Researcher: The target is an AraC family transcriptional regulator from Alteromonas sp. KUL49: MGVTTILEKPVSDQILVSRLKHLLDVNHYSKMLEAARCNMNAKTPVKSYLNIPDFNNEKDLNFYLKFIAVLEKNYKDETFNRAQAADQMLISVRQLNRRLSDLFEYNFTEFLSRFRIDKAVKALEKGGAIMDLSLDVGFGTPTYFSTTFKRVTGLPPKKFQEAFFGSQSSQKKA

The starting nanobody, numbered sequentially along its chain, is: QVQLVESGGGLVQVGGSLRLSCVVSGSISKLYNIGWYRQAPGKRREMVADIFMFGSNVYAGSVKGRFTISRDNAKKTSYLQMNNVKPEDTGVYYCRLRSKGDYWGQGTQVTVSS

Predicted starting complex, target first:
């Protein structure tokens, strides 16, 4: 067996960092990536600092990065749906649903909702108005936004904002 | 079956530091939304810090700048680093995982003494 050993590269921290730079919000992820690079040695995996799912292989990482890029481009559009996402991913709807369930334990609708809520949380941290958030992050109605926000974050939007801004009066509807 | 176990609580002096840990076991492989809550005697349980699926860390105003939440997905563990603690930080600290289900730990007591 005269084999030149072809070692299949695991997903390295360098590959992860390079691909994240191209597909995500450059300012936010650039700061996280620089922190990860300062700690890139064999003992501390970059993924521990980037707050992203573990990936066992390059195929799953590529799927994740491409899917996140599709969501980044489309999440504000309330009419964006799984057929459009599957089309942009160049896979069938069935394959999209299966990959999301296998990797993240969510269907498309739940994954998109959680992505939108994460964007809403970031906007609240920057002082965004609650009234504008449902529209700004792609929810069709304020009621659906509020229900989903509470389910994902554990607090209604007003109480969430109060907890982190501290000075606003809480208003409860009777 | 998913189980969350907090540890690291105890007595700490005002101005001191303490690190809480929450180990997640069972059929969960991802710590998407894991956070820390606390309940002081006679008060409602309140959110302290939370990690969201896509990278946001959020803190209650009363702890921002003093507490740091983190997670280690390989160890399925969340940490709450509590620095410069104050008497009002006294209470039972709970970790919470929001995934397909909503899971709580049993809590760990933190007591801040003067």
């Amino acid at each position: 067996m005269g084999v030149t050993t072809i070692l299949e590269k695991p997903v390295s921290d360098q590959i992860l960092v390079s691909r994240l730079k191209h597909l995500l919000d450059v300012n936010h992820y650039s700061k996280m990536l620089e922190a990860a690079r300062c700690n890139m040695n064999a003992k501390t995996p970059v993924k521990s600092y980037l707050n992203i799912p573990d990936f066992n292989n390059e195929k799953d990482l590529n799927f994740y990065l491409k899917f996140i890029a599709v969501l980044e481009k489309n999440y504000k559009d309330e009419t964006f749906n799984r057929a459009q996402a599957a089309d942009q991913m160049l896979i069938s709807v069935r394959q999209l649903n299966r990959r999301l369930s296998d990797l993240f334990e969510y269907n498309f609708t739940e994954f998109l909702s959680r992505f939108r809520i994460d964007k809403a949380v970031k906007a609240l941290e920057k002082g965004g108005a609650i009234m504008d958030l449902s529209l700004d992050v792609g929810f069709g109605t304020p009621t659906y936004f509020s229900t989903t926000f509470k389910r994902v974050t554990g607090l209604p939007p007003k109480k969430f904002q109060e907890a982190f801004f501290g000075s606003q009066s809480s208003q409860k509807k009777a | 079956q998913v189980q969350l176990v907090e540890s690291g609580g105890g007595l700490v002096q005002v101005g001191g530091s303490l690190r809480l840990s929450c180990v997640v076991s069972g059929s969960i492989s991802k710590l998407y939304n894991i956070g820390w809550y606390r309940q002081a005697p006679g008060k409602r349980r309140e959110m302290v810090a939370d990690i969201f699926m896509f990278g946001s860390n959020v803190y209650a105003g009363s702890v921002k700048g003093r507490f740091t939440i983190s997670r280690d997905n390989a160890k399925k563990t969340s940490y709450l680093q509590m620095n410069n603690v104050k008497p009002e930080d006294t209470g039972v600290y709970y970790c919470r995982l929001r995934s397909k289900g909503d899971y709580w730990g049993q809590g760990t007591q933190v007591t801040v003494s003067s």

Modeller: The structures and binding effects here are model predictions, so experiments might show something different.

Researcher: Binder F52 rests on target V121, T153 and F160, while binder S56 and R98 hydrogen-bond to target D118 and the V152 backbone, respectively. What's the verdict on F52Y+S56P+R98D?

Modeller: Unfavorable: much weaker predicted binding, with no reliable placement on the target. Proline removes a hydrogen-bonding hydroxyl and aspartate reverses a charge, but their effects can't be separated from the tyrosine's.

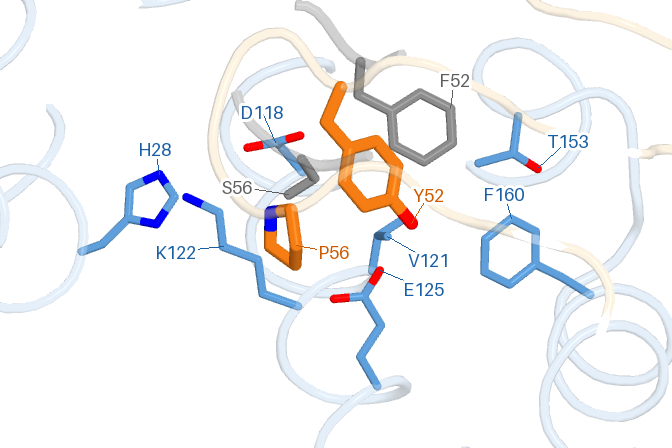
F52Y+S56P overlaid on the earlier pose, with old side chains gray, new ones orange, and target residues including D118, V121 and F160 blue. These views use one predicted model apiece and draw its polar contacts as dashes; the discussion ignores those that don't recur across predictions.

Researcher: Binder G55, in CDR2, grazes target H28, N51 and D118. Which binds more strongly, G55L or the incumbent?

Modeller: The incumbent, still the starting design, is predicted to. Leucine packs against target D118 and K122, but binder S56 loses its hydrogen bond to D118, which may outweigh the added packing.

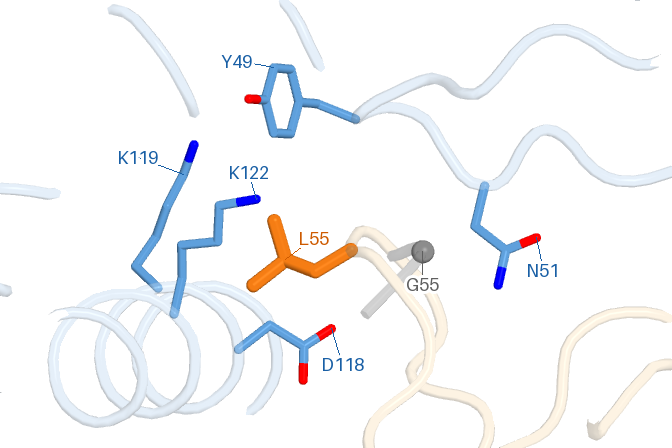
G55L beside target D118, K119 and K122.

Researcher: Binder D50, also in CDR2, only brushes target T153. Should we expect D50R to improve binding?

Modeller: No, expect a steep decline. No convincing complex forms. So light a contact doesn't explain this, though a longer, oppositely charged side chain may disturb its surroundings.

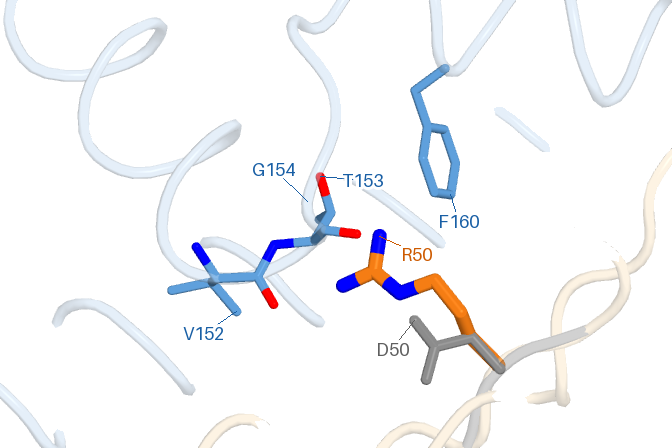
D50R overlaid on the earlier pose, near target T153 and F160.

Researcher: Binder Y32 meets target F104, Y106 and the L103 backbone. Binder F54 nestles among target I68, F111, R114, F115 and D118, the last also bonded by binder S56. Is binding preserved, improved or reduced following Y32R+F54L+S56A?

Modeller: Greatly reduced, in the prediction, and the binding position is uncertain. Losing both aromatic rings plausibly costs hydrophobic packing.

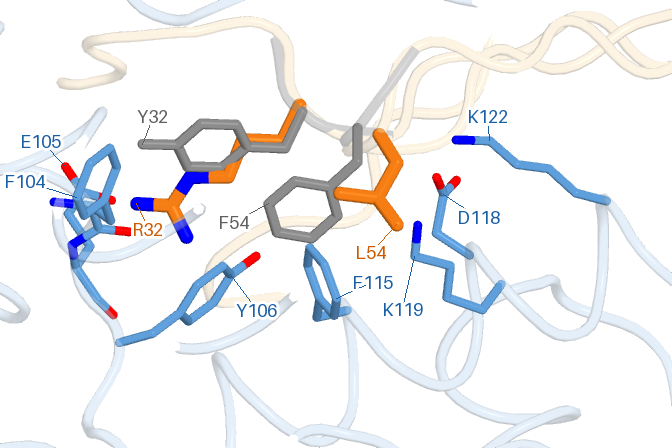
F54L+Y32R overlaid on the earlier pose, near target F104, Y106 and F115.

Researcher: Binder M53 contacts target F104, Y106 and F111; binder V58, target F160 and F164; binder K100, target E105. Is M53Y+V58W+K100N a weaker or stronger partner?

Modeller: Far weaker, as modelled, with no dependable pose. The larger rings may crowd the target's aromatic patches, though no change is isolated.

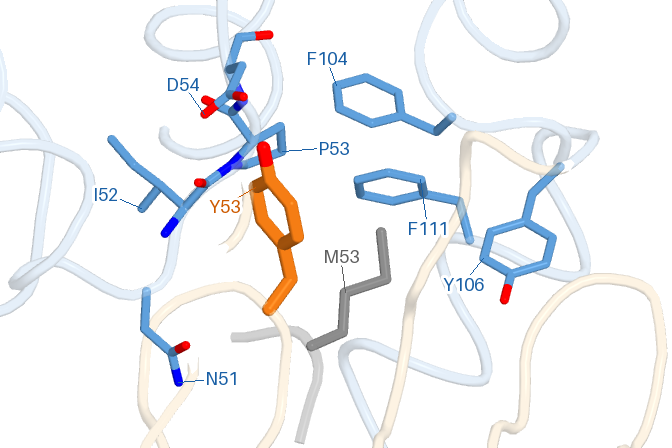
M53Y overlaid on the earlier pose, near target F104, Y106 and F111.

Researcher: Binder F54 lies against target F111 and F115, binder G55 skims target D118, and binder V58 covers target F160 and F164. Does F54Y+G55P+V58T retain less affinity than the incumbent?

Modeller: Yes, far less is predicted, and the nanobody can't be placed with confidence. Hydroxyls may suit these greasy surfaces poorly, or proline may distort CDR2.

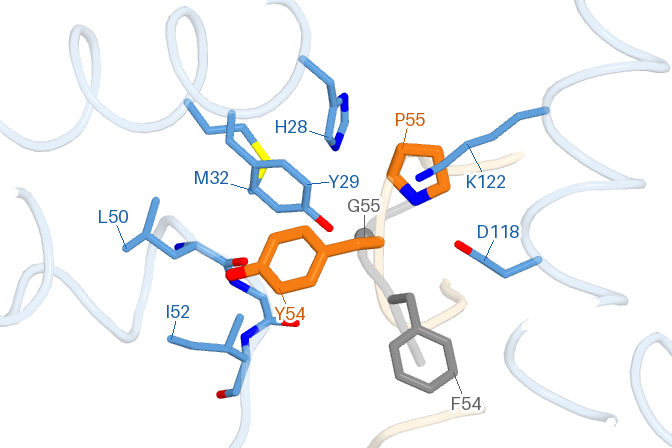
F54Y+G55P overlaid on the earlier pose, near target N51 and D118.

Researcher: Binder I28, G55 and R96 lightly touch target E105, D118 and G154, respectively. What's the verdict on I28D+G55E+R96Y?

Modeller: Unfavorable: much weaker computed binding, without a settled pose. Each change makes the binder more negative, but the contacts don't reveal which matters.

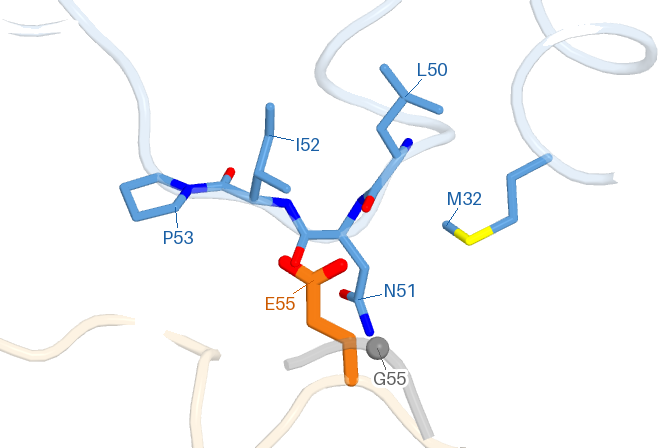
G55E overlaid on the earlier pose, near target M32, N51 and I52.

Researcher: Binder V58 sits against target F160 and F164. Which binds more strongly, V58Q or the incumbent?

Modeller: The incumbent, by a wide predicted margin. This change alone leaves no credible complex, suggesting that those target rings need a nonpolar neighbor. Burying an amide without hydrogen-bond partners is costly.

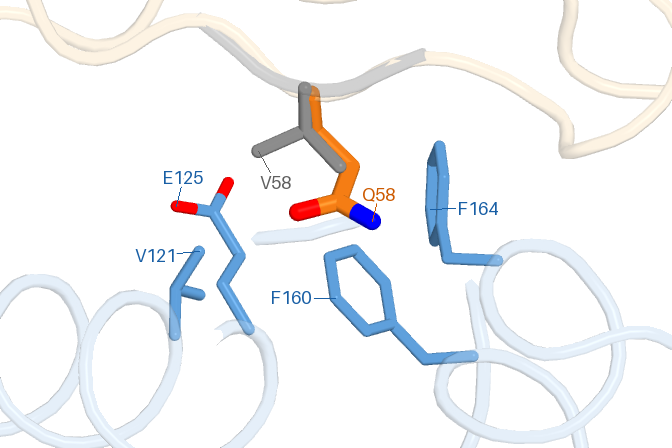
V58Q overlaid on the earlier pose, near target F160 and F164.

Researcher: Binder F52 covers target V121, T153 and F160, while binder S56 and K100 meet target D118 and E105, respectively. Should we expect improvement from F52Q+S56Y+K100D?

Modeller: No, expect a large decline. The pose is unresolved. A lost ring, crowding at position 56 and repulsion from target E105 are all possible causes.

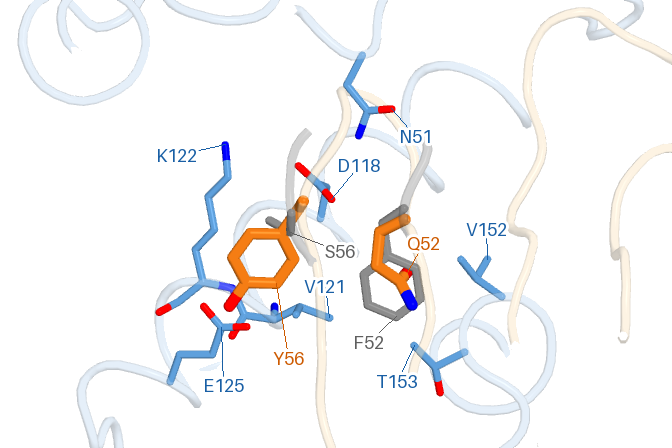
S56Y+F52Q overlaid on the earlier pose, near target D118, V121 and T153.

Researcher: Binder Y32 leans on target F104 and Y106. In CDR3, R96 grazes target G154, and binder S99 grazes target E105, Y106 and R114. Is binding preserved, improved or reduced following Y32R+R96S+S99G?

Modeller: Sharply reduced, by prediction, with no trustworthy placement. Lost aromatic packing or a floppier CDR3 could contribute.

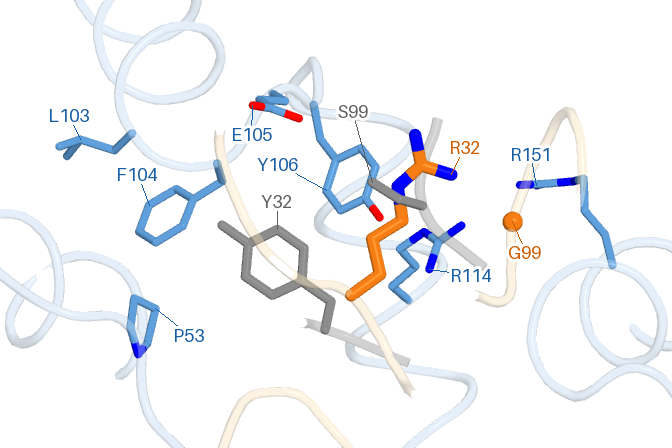
Y32R+S99G overlaid on the earlier pose, near target F104, E105 and Y106.

Researcher: Binder I28 brushes target E105, while binder Y32 and F54 engage the patches around target F104 and F115. Is I28A+Y32H+F54L a weaker or stronger partner?

Modeller: Much weaker, the model suggests, and it finds no clear pose. All these side chains shrink, perhaps leaving gaps. The starting design remains the incumbent.

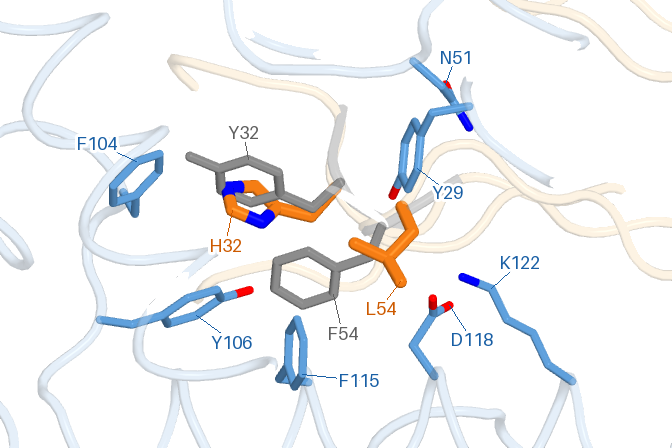
F54L+Y32H overlaid on the earlier pose, near target F104, Y106 and F115.

Researcher: Only faint contacts link binder I28 to target E105, binder K30 to target D54 and L103, and binder N57 to target N51 and E125. Does I28V+K30R+N57I retain less affinity?

Modeller: No, it is predicted to hold more, and becomes the incumbent. Binder R30 hydrogen-bonds to the backbones of target D54 and L103 and packs against F104, while binder Y32 gives up its L103 bond. Binder V28 stays marginal and I57 makes no lasting contact. Arginine's broad, hydrogen-donating tip suits backbone carbonyls, but the gain belongs to the whole set.

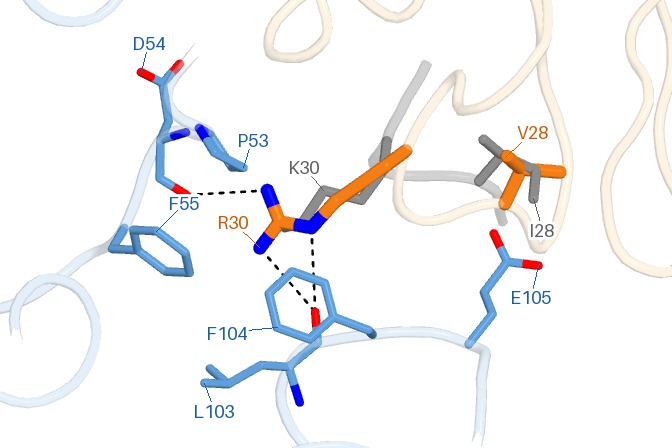
K30R+I28V beside target D54, L103, F104 and E105.

Researcher: Binder G55 now bonds through its backbone to target D118. What's the verdict on G55L in this background?

Modeller: Unfavorable: much weaker predicted binding. Leucine instead meets target M32 and I52, and binder N33 loses a bond to the target V152 backbone. The hydrophobic side chain may pull CDR2 out of position.

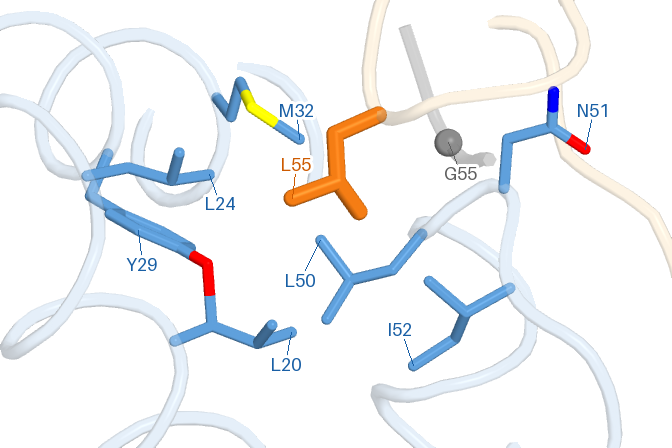
G55L near target M32 and I52, with the old binder overlaid on the new pose.

Researcher: Binder S29 skims target E105, binder R30 holds target D54, L103 and F104, and binder F54 fills the pocket around target F111. Which binds more strongly, S29A+R30Y+F54I or the incumbent?

Modeller: The incumbent, by far, as computed. Binder A29 has no stable contact, and Y30 trades arginine's bonds for packing against target P53. Binder I54 keeps target F115 and D118 but misses I68, F111 and R114, probably being too short. The losses at either 30 or 54 could matter.

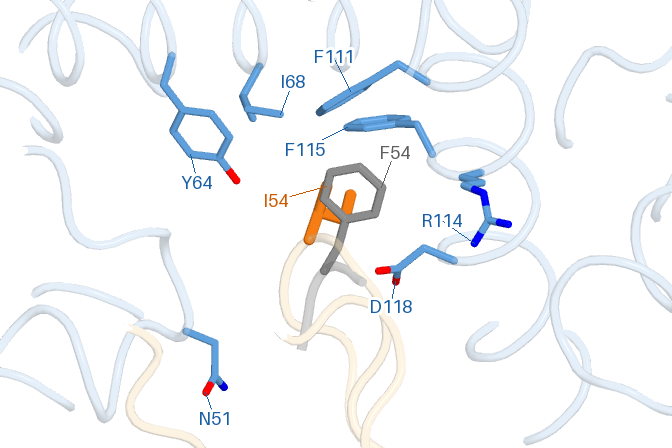
F54I among target I68, F111, R114 and F115.

Researcher: Binder N33, in CDR1, hydrogen-bonds to target R114 and the V152 backbone. Should we expect N33D to improve binding?

Modeller: Yes, improvement is expected, and the change is kept. Aspartate only grazes those residues, with no salt bridge. However, binder L31 gains packing against target P53 and F104 and a backbone bond to Y106, so the benefit may come from CDR1 resettling.

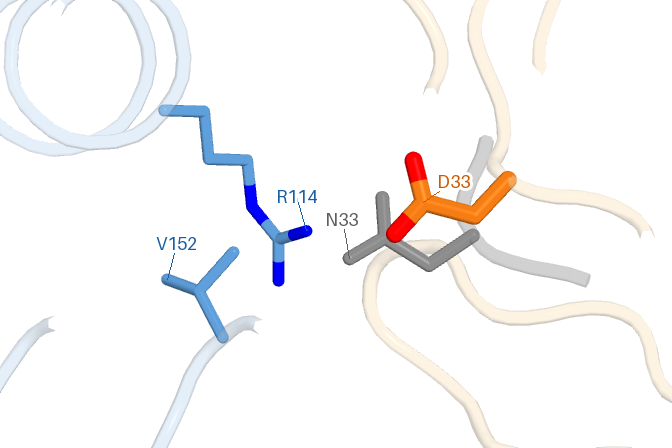
N33D beside target R114 and V152.

Researcher: Binder Y32 now only brushes target Y106. Is binding preserved, improved or reduced following Y32D?

Modeller: Predicted binding is greatly reduced. Aspartate hydrogen-bonds to target Y106, but binder R30 loses its hold on target D54, F55 and L103. The tyrosine may support the loop's shape despite making little direct contact.

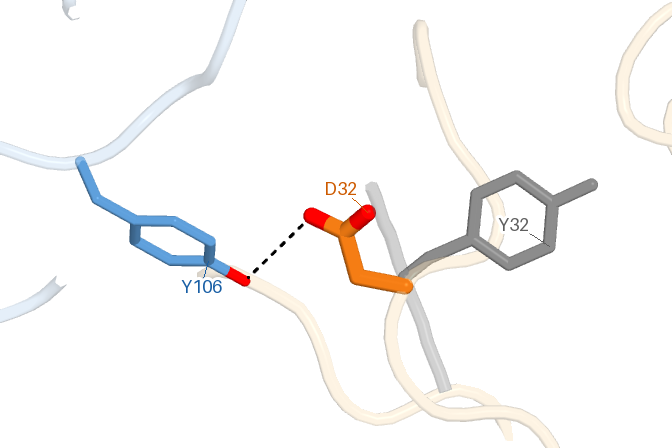
Y32D beside target Y106.

Researcher: Binder L31 packs against target P53, F104 and F111, and binder D33 grazes target R114 and V152. Binder S56 bonds to target D118 and touches V121 and K122. Is L31M+D33S+S56Y a weaker or stronger partner?

Modeller: Far weaker, by prediction, with no reliable pose. Tyrosine may be too bulky at 56, although it never appears as a lone change.

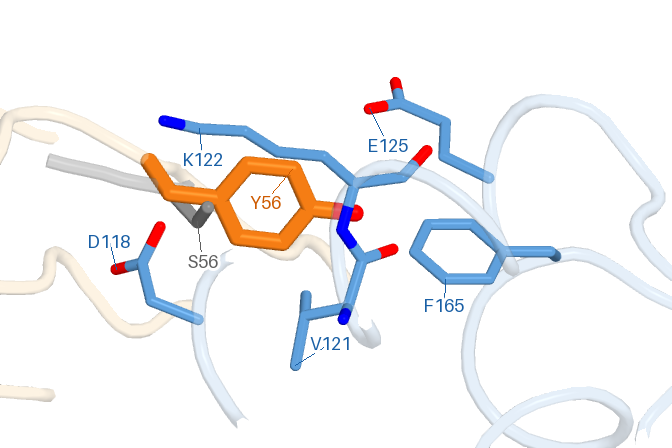
S56Y overlaid on the earlier pose, near target D118, V121 and K122.

Researcher: Binder G55 skims target N51 and D118, binder S56 bonds to target D118, and binder K100 lies against target E105 and Y106. Does G55E+S56A+K100L retain less affinity?

Modeller: No, it holds more in the prediction, and becomes the incumbent. Binder E55 forms salt bridges with target R37 and K119 and a hydrogen bond to S48, probably offsetting the nearby negative charges of target E72 and D118. Binder A56 keeps a backbone bond to target D118, and binder L100 adds target E110 packing and a backbone bond to E105. None earns sole credit, and G55E and S56A each appear in earlier losing combinations, so context seems to matter.

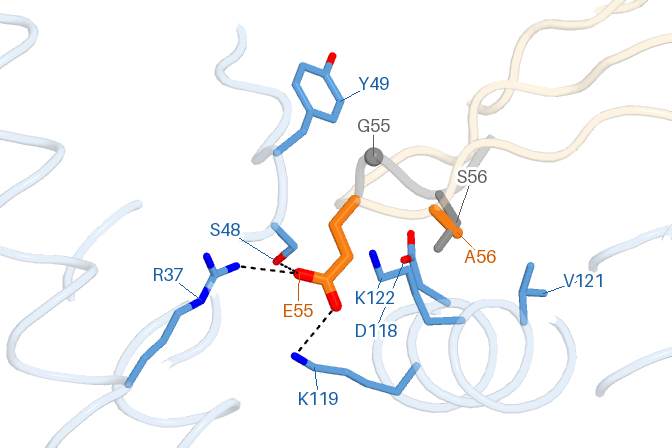
G55E+S56A beside target R37, S48, D118 and K119.

Researcher: Which design is best overall?

Modeller: The one carrying I28V+K30R+N33D+G55E+S56A+N57I+K100L, predicted to bind far better than the start: QVQLVESGGGLVQVGGSLRLSCVVSGSVSRLYDIGWYRQAPGKRREMVADIFMFEAIVYAGSVKGRFTISRDNAKKTSYLQMNNVKPEDTGVYYCRLRSLGDYWGQGTQVTVSS

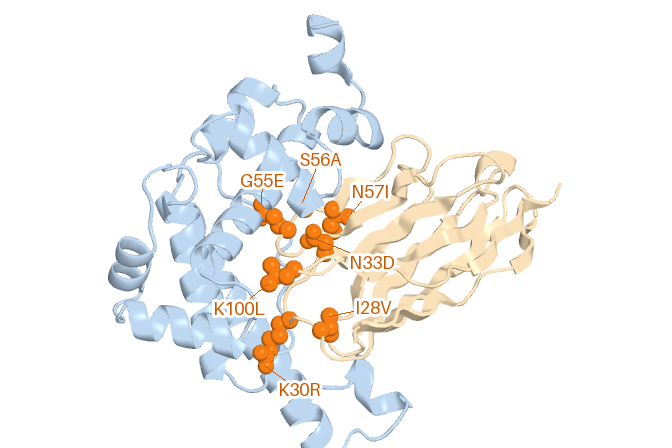
The whole final complex, target pale blue and binder pale orange, with side chains that differ from the start as orange spheres.

Researcher: What does this target want from a binder?

Modeller: The predictions favor a hydrophobic CDR2 core: binder F54's ring among target I68, F111 and F115, binder F52's ring on target V121, T153 and F160, and compact, nonpolar binder V58 against target F160 and F164. In CDR1, they favor R30 bonding to the target backbone, L31 on the target's P53 and F104 patch, and Y32 retained beside D33. As a set, they also favor glutamate at 55 facing target R37 and K119, a small residue at 56, and leucine at 100.

They disfavor aspartate at binder position 32, arginine at 50, leucine at 55 and glutamine at 58. Replacing either core phenylalanine or enlarging 56 also looks risky, though that evidence comes only from combined changes.